# Reshaping a nanobody against a YbjN domain-containing protein

The target is a YbjN domain-containing protein from Catalimonadaceae.

Target sequence: MDLLQFLQNLAEELEGSFSEYDEHTSVIVVPMKDGRFQSVQGKIHSLDDQDTKMITFTSKVCPYYHQMDLVDFMTENKKMIFSKFTVDNTFIKTEASVFLEFVSDHNKNFLKDMIHEVAEMADKWEHKLTGLDVF

Starting nanobody, numbered sequentially along the chain: QVQLQESGGGLVQAGGSLRLSCKASGITVSGNQMTWYRQAPGKERELVALIAVNGKTYTVDSVKGRFTISRDNVQNTVYLEMNNLKPEDTAVYYCNAEDFREDEEYWGQGTQVTVSS

This is the structural model for those sequences.
């Protein structure tokens, strides 16, 4: 199965769209509640000197500030099934990784649910934080 | 060096129309996800419309049917066509480019849109 064709089909099943940016980077735009939408980035990378490849799906939640209390995000991680909140230098993100060999028709429903959770939890918490700031 | 420059904002009466432009340099609008955001006074910046690399467009429900995002790859410019404007659309509108390959994003300085009743 061509990986790009699989991801395009999977994006269609999520009622979204797929864009390839380069050989290692793709984005799925996923529709969310209330006519919102969330971008999920998929990046392919290799483990060290091995031929094993992984794809990591991420979505941005909000900018990270050094004063920010992360306990709520860590608490929510206990409830999430496929993905977790993570912090890089600039953003809080939702994130899930799988071996690239796992990306196939056999595992399609698992991958769809995983990508949907990545998008949904990023959208939910981004929207929740925006609501708090309007006070 | 990447630059995004918005233009086309201004004062307009309710029911009127404006066309915002975002001229890009240092990147291509066809090679990146381009997004319009807006920020009203006292509110957080919110996504308004997005055009993906594949050309598919998305708009949030509050502006669906009234706003249209598009791009001109020759002029390297993204547009936001805003029709039937309402006072609630009053905000500073920002152009954003996201380069997912390099995990970089770029912002313009914003253009003010003011809709009077």
């Amino acid at each position: 199965m061509d990986l790009l064709q699989f991801l395009q089909n999977l994006a269609e099943e999520l009622e979204g769209s797929f864009s390839e940016y380069d050989e290692h980077t793709s984005v799925i735009v996923v529709p969310m509640k209330d006519g919102r939408f969330q971008s999920v980035q998929g990046k392919i990378h290799s483990l060290d000197d091995q031929d094993t490849k992984m794809i990591t799906f991420t979505s941005k939640v909000c900018p990270y500030y050094h004063q920010m209390d992360l306990v709520d995000f860590m608490t929510e991680n206990k409830k999430m099934i496929f993905s977790k909140f993570t912090v890089d230098n600039t953003f809080i993100k939702t994130e899930a990784s799988v071996f690239l060999e796992f990306v196939s028709d056999h595992n399609k429903n698992f991958l769809k649910d995983m990508i949907h959770e990545v998008a949904e939890m990023a959208d939910k918490w981004e929207h929740k934080l925006t609501g708090l700031d309007v006070f | 060096q990447v630059q995004l420059q918005e233009s086309g904002g201004g004062l307009v009466q309710a029911g009127g129309s404006l066309r915002l432009s975002c001229k890009a340099s240092g990147i291509t609008v066809s090679g990146n996800q381009m997004t319009w955001y807006r920020q009203a006074p006292g509110k957080e910046r919110e996504l308004v419309a997005l055009i993906a690399v594949n050309g598919k467009t998305y708009t949030v429900d509050s502006v669906k049917g009234r706003f249209t995002i598009s791009r001109d790859n020759v002029q390297n410019t993204v547009y936001l066509e805003m029709n039937n404007l309402k006072p609630e659309d009053t905000a500073v509108y920002y152009c954003n480019a996201e380069d997912f390959r390099e995990d970089e994003e770029y912002w313009g300085q914003g253009t003010q849109v003011t809709v009077s009743s």

All structures and binding effects here are computed predictions that only experiments could confirm.

## 1. Tryptophan at position 100

Q: The binder's Phe100, in CDR3, rests against target Tyr21, Val27 and Gln41, while its backbone hydrogen-bonds to Gln41 and Lys43. What happens with tryptophan in place of Phe100?

A: This design underperforms badly in silico, so the starting nanobody remains the working design. No reliable binding pose emerges. The larger ring may fit poorly against these target strands.

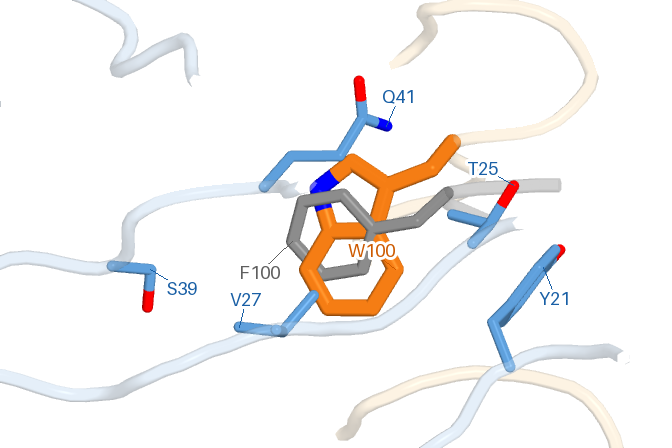
Tryptophan (orange) in place of the binder's Phe100 (gray), with target residues including Tyr21, Val27 and Gln41 in blue. Throughout, dashed lines are the polar contacts of just the one model drawn; the discussion ignores those that don't recur across predictions.

## 2. Isoleucine at position 100

Q: How does isoleucine in place of Phe100 fare against the same target patch of Tyr21, Val27 and Gln41?

A: It is a far poorer predicted binder and is dropped. Again the complex cannot be modelled with confidence. Hydrophobicity alone seems insufficient, and the site probably favors a flat ring of phenylalanine's size.

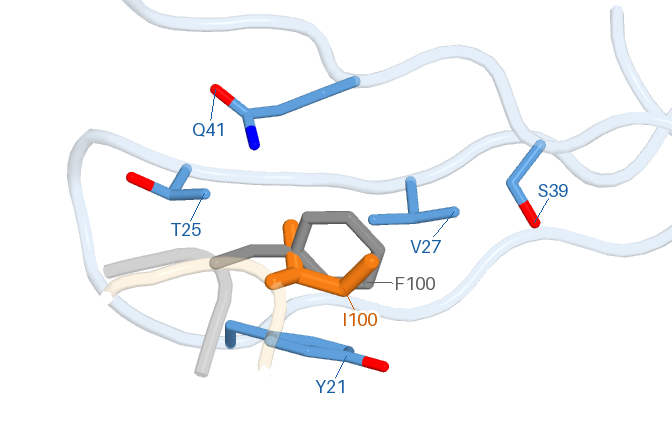
Isoleucine in place of Phe100, with target Tyr21, Val27 and Gln41.

## 3. Isoleucine at position 59

Q: The binder's Thr59, in CDR2, only grazes target Gly35 and Phe37. What does isoleucine in place of Thr59 do?

A: The replacement is predicted to be harmless but brings no gain, so threonine stays. Isoleucine merely brushes target Phe37, and the binder's Leu47 loses its packing on that ring. Position 59 seems too peripheral for added hydrophobic surface to pay.

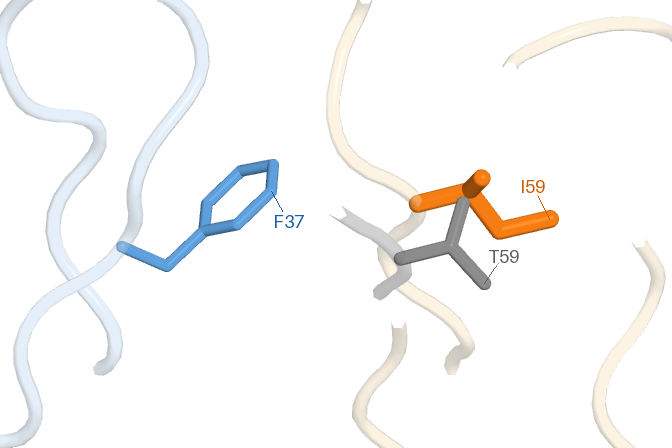
Isoleucine in place of Thr59, with target Phe37.

## 4. Alanine at position 103

Q: In CDR3, the binder's Asp103 lies just within reach of target Gln41 and Lys43. What follows from alanine in place of Asp103?

A: It is expected to reduce affinity and is not kept. The pose becomes uncertain, so the contacts offer little explanation. One possibility is that a methyl group cannot engage the polar target residues nearby.

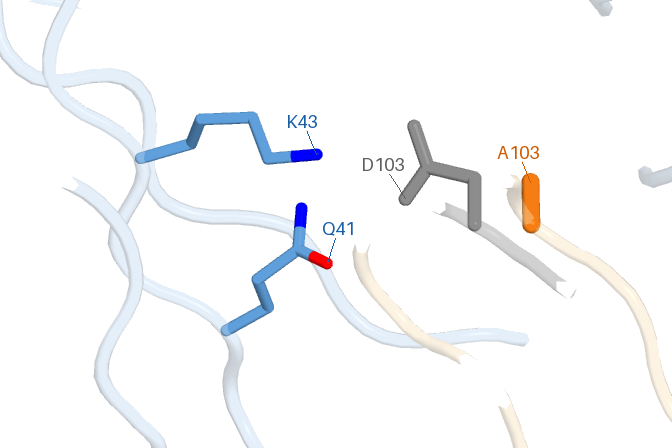
Alanine in place of Asp103, with target Gln41 and Lys43.

## 5. Alanine at position 53

Q: The binder's Val53, in CDR2, leans on target Tyr21. What is the effect of alanine in place of Val53?

A: The two designs perform about equally in silico, and valine stays. Alanine still packs against target Tyr21 and adds a backbone hydrogen bond to it, which may offset the smaller side chain.

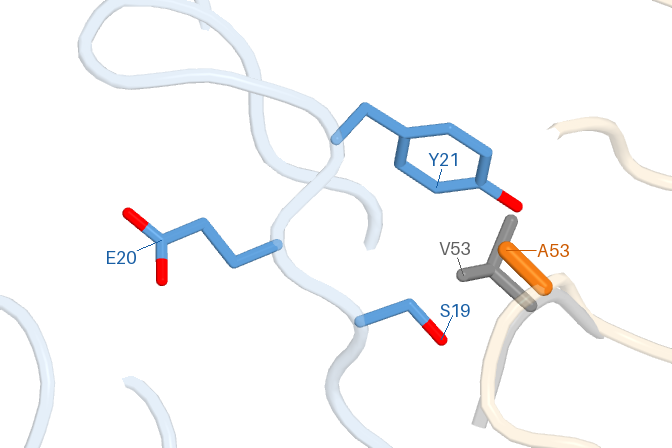
Alanine in place of Val53, with target Ser19, Glu20 and Tyr21.

## 6. Aspartate at position 54

Q: The binder's Asn54, in CDR2, hydrogen-bonds to the backbone of target Phe18. What comes of aspartate in place of Asn54, similar in shape but negatively charged?

A: This is a far better predicted binder and becomes the working design. The Phe18 bond gives way to one from Asp54's backbone to target Ser19. In the binder's framework, Val60 now packs against target Arg36, and Asp61 forms a backbone-to-backbone hydrogen bond with target Asp34, although their like charges draw close. The gain may come from a resettling of the wider interface, since Asp54 forms no salt bridge.

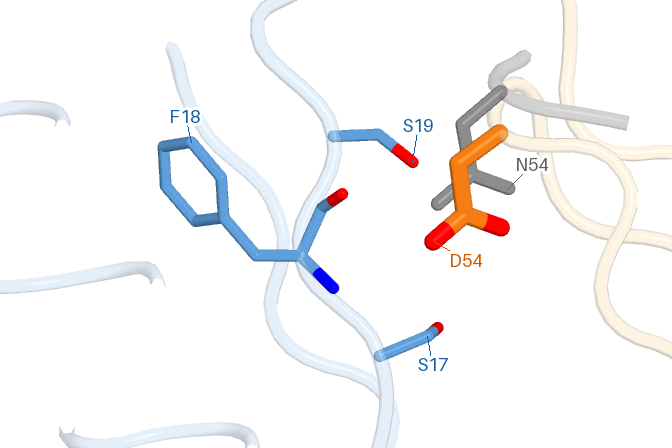
Aspartate in place of Asn54, with target Ser17, Phe18 and Ser19.

## 7. Tyrosine at position 103

Q: In the new working design, the binder's Asp103 hydrogen-bonds to target Gln41 and forms a salt bridge with Lys43. How does tyrosine in place of Asp103 compare?

A: Predicted affinity hardly changes, and aspartate is retained. Tyrosine packs against target Gln41, Lys60 and Lys93 and hydrogen-bonds to Thr58. The binder's Phe100 shifts its packing from target Gln41 to Ser39 and loses its backbone bond to Lys43. Gains apparently balance losses, a compensation that alanine presumably cannot offer.

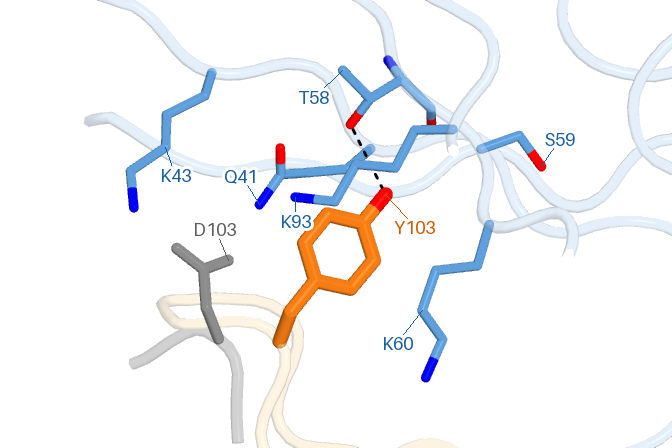
Tyrosine in place of Asp103, with target Gln41, Lys43, Thr58, Lys60 and Lys93.

## 8. Phenylalanine at position 32

Q: The binder's Asn32, in CDR1, makes only glancing contact with target Tyr21. What would you expect from phenylalanine in place of Asn32?

A: It is predicted to be very harmful and is discarded. The ring hardly engages Tyr21 either. Some CDR3 contacts appear, but the binder's Leu50 comes off target Phe37, Asp54 loses its bond to target Ser19, and Tyr58 loses its bond to the backbone of target Ser17. The added bulk may displace CDR2.

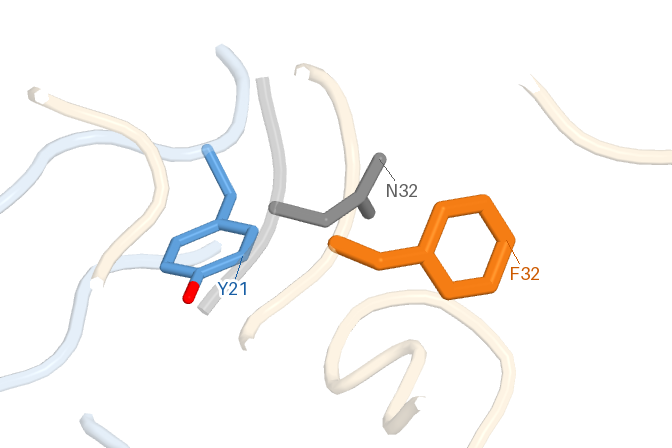
Phenylalanine in place of Asn32, with target Tyr21.

## 9. Proline at position 53

Q: The binder's Val53 now sits against target Ser19 and Tyr21. How does CDR2 respond to proline in place of Val53?

A: The replacement is neutral in silico and is not adopted. Proline preserves both packing contacts, though backbone hydrogen bonds disappear from the binder's Asp54 to target Ser19 and from its Phe100 to target Gln41. As with alanine and valine, a compact nonpolar side chain seems sufficient.

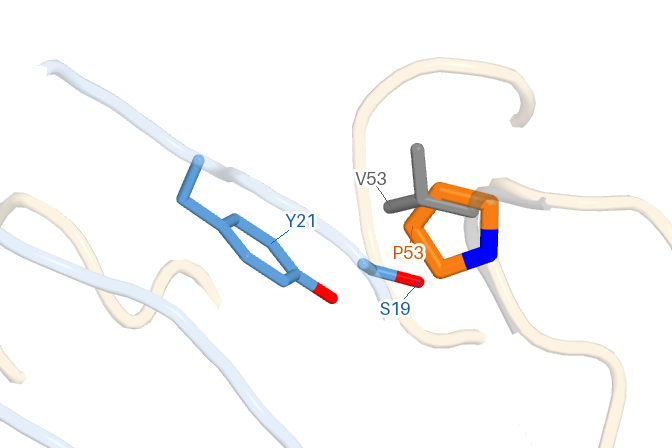
Proline in place of Val53, with target Ser19 and Tyr21.

## 10. Tyrosine at position 50

Q: The binder's Leu50, in CDR2, makes hydrophobic contact with target Phe37. What about tyrosine in place of Leu50?

A: This replacement is expected to reduce affinity sharply, so leucine stays. The nanobody finds no dependable placement on the target. A long, rigid ring with a polar tip may crowd the space beside Phe37.

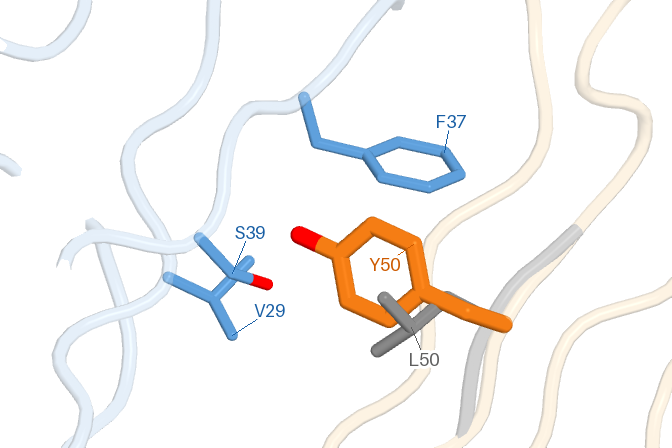
Tyrosine in place of Leu50, laid onto the earlier design's pose, with target Val29, Phe37 and Ser39.

## 11. Threonine at position 54

Q: The binder's Asp54 hydrogen-bonds to target Ser19 through its backbone. What happens in CDR2 with threonine in place of Asp54?

A: The design greatly underperforms in silico, and aspartate is kept. Threonine touches Ser19 without the hydrogen bond, and despite some new contacts elsewhere, the binder's Val60 loses its packing on target Arg36 and Asp61 its backbone bond to target Asp34. Since asparagine also trails aspartate, the carboxylate may indirectly help seat the binder.

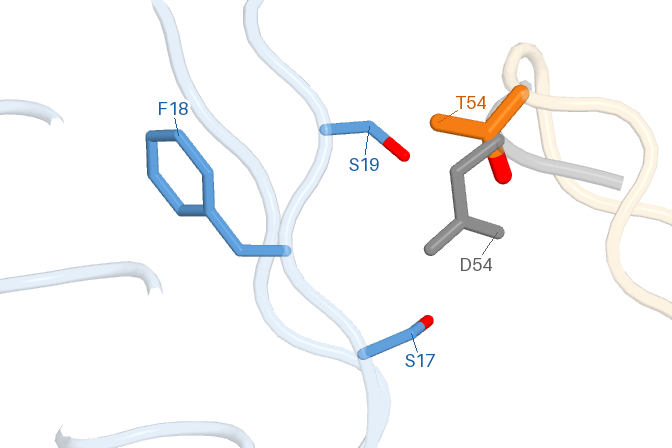
Threonine in place of Asp54, with target Ser17, Phe18 and Ser19.

## 12. Tryptophan at position 100, alongside Asp54

Q: The binder's Phe100 still packs against target Tyr21, Val27 and Gln41, with backbone bonds to Gln41 and Lys43. How does tryptophan in place of Phe100 fare in the current working design?

A: It gives a much poorer predicted binder and is set aside. Tryptophan keeps the packing partners and adds target Ser39, but the bond to Lys43 goes, and the binder's Val60 leaves target Arg36. The bigger ring probably nudges the binder out of position.

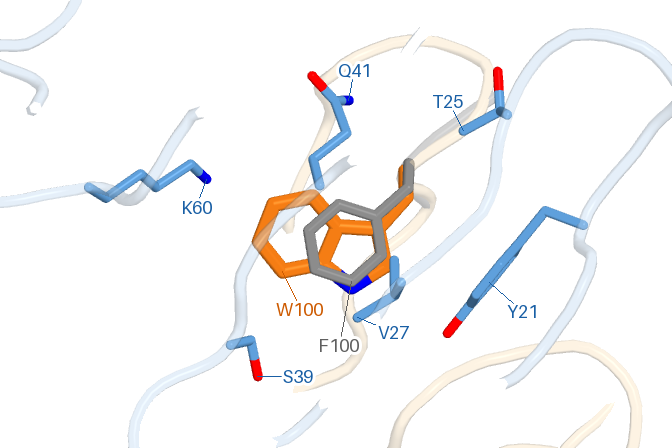
Tryptophan in place of Phe100, with target Tyr21, Val27, Ser39 and Gln41.

## 13. Asparagine at position 56

Q: The binder's Lys56, in CDR2, lies along target Ser17 and hydrogen-bonds to the backbone of Gly16. What does asparagine in place of Lys56 bring?

A: It is predicted to be harmful, so lysine remains. Asparagine still contacts target Ser17 but is likely too short to reach Gly16. The binder also loses Asp54's bond to target Ser19, Val60's packing on target Arg36 and Asp61's backbone bond to target Asp34.

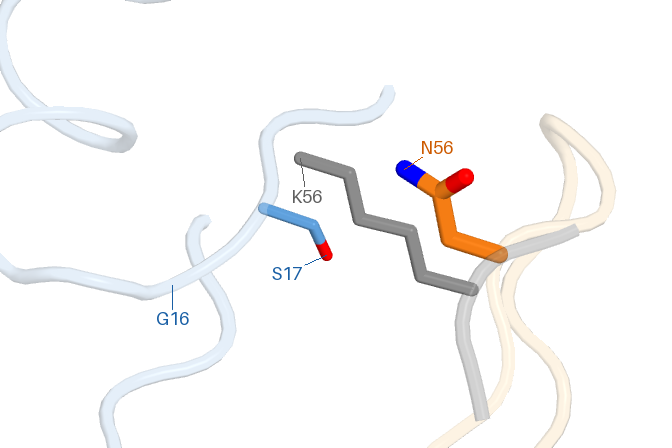
Asparagine in place of Lys56, with target Gly16 and Ser17.

## 14. Tyrosine at position 31

Q: The binder's Gly31, in CDR1, only skims target Tyr21. How does tyrosine in place of Gly31 turn out?

A: It underperforms the working design in silico and is not carried forward. Contact with Tyr21 stays marginal. The binder's Asp54 and Phe100 lose backbone bonds to target Ser19 and Gln41, respectively, and its Arg101 parts from target Asp22. Proline at position 53 loses those same bonds without penalty, so they are an incomplete explanation. The loop may depend on glycine's flexibility.

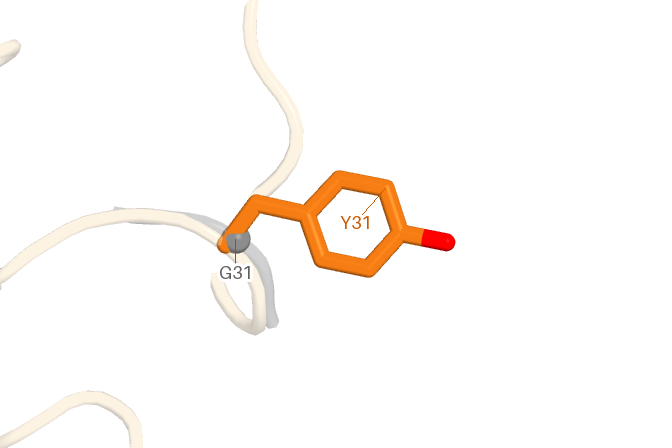
Tyrosine in place of Gly31, with no target residue close enough to be drawn.

## 15. Phenylalanine at position 58

Q: The binder's Tyr58, in CDR2, packs against target Ser17, Val29 and Phe37 and hydrogen-bonds to Ser17's side chain and backbone. What results from phenylalanine in place of Tyr58?

A: The replacement is expected to enhance affinity and joins Asp54 in the working design. The hydrogen bonds go, but the ring keeps its packing partners and adds target Gly16, while the binder's Asp54 settles against target Phe18. A buried hydroxyl must shed water, and its bonds may not repay that cost at this partly hydrophobic site.

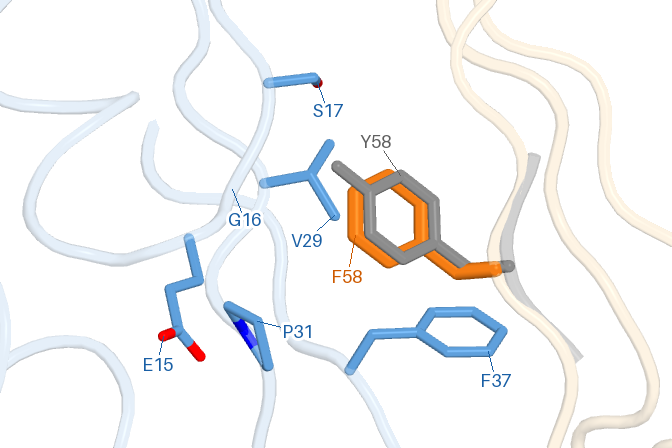
Phenylalanine in place of Tyr58, with target Gly16, Ser17, Val29 and Phe37.

## 16. Tryptophan at position 33

Q: The binder's Gln33, in CDR1, hydrogen-bonds to target Ser39 and, through its backbone, to Tyr21. What is the effect of tryptophan in place of Gln33?

A: A large loss of affinity is predicted, and glutamine stays. No trustworthy pose is obtained. The bulky ring probably cannot fit where a slender amide reaches target Ser39.

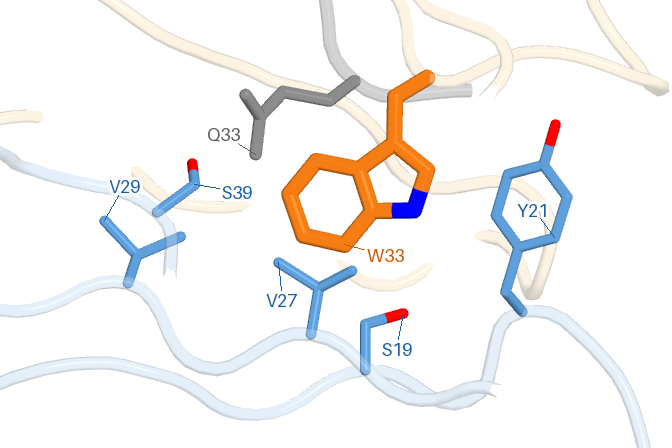
Tryptophan in place of Gln33, with target Tyr21, Val27, Val29 and Ser39.

## What this target wants from a binder

The best design carries aspartate in place of Asn54 and phenylalanine in place of Tyr58. It is a far better predicted binder than the starting nanobody, with a confidently modelled interface.

Final sequence: QVQLQESGGGLVQAGGSLRLSCKASGITVSGNQMTWYRQAPGKERELVALIAVDGKTFTVDSVKGRFTISRDNVQNTVYLEMNNLKPEDTAVYYCNAEDFREDEEYWGQGTQVTVSS

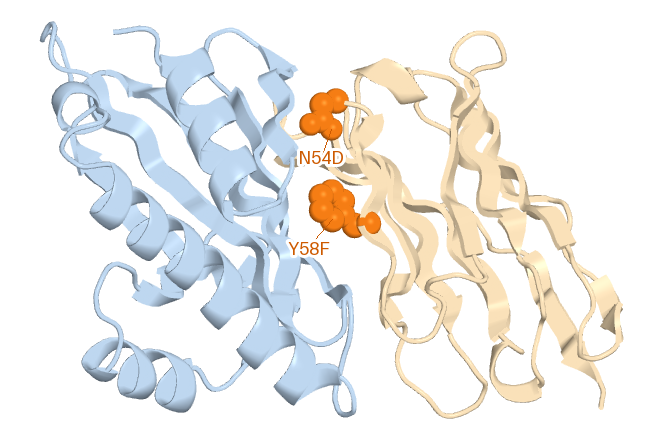
The whole final complex, with the target pale blue, the binder pale orange and its changed side chains, Asp54 and Phe58, as orange spheres.

The predictions favor closely fitted hydrophobic side chains on the target's strands. The binder's Phe100 covers target Tyr21, Val27, Ser39 and Gln41. Its Leu50 and Phe58 cover target Val29 and Phe37, with framework Leu47 also meeting Phe37.

Around these patches, the favored binder residues are polar: aspartate at 54 beside target Phe18 and Ser19, a long lysine at 56 reaching target Gly16, and a slim glutamine at 33 bonding to target Ser39. The binder's Glu98 and Glu105 form modelled salt bridges with target Lys60, and its Val60 and Asp61 meet target Asp34 to Arg36, though these binder positions are untested.

There is some latitude at binder position 53 (valine, alanine or proline), 59 (threonine or isoleucine) and 103 (aspartate or tyrosine). The predictions disfavor the bulky aromatics tried at binder positions 31, 32, 33 and 50, tryptophan or isoleucine at 100, asparagine or threonine at 54, asparagine at 56 and alanine at 103.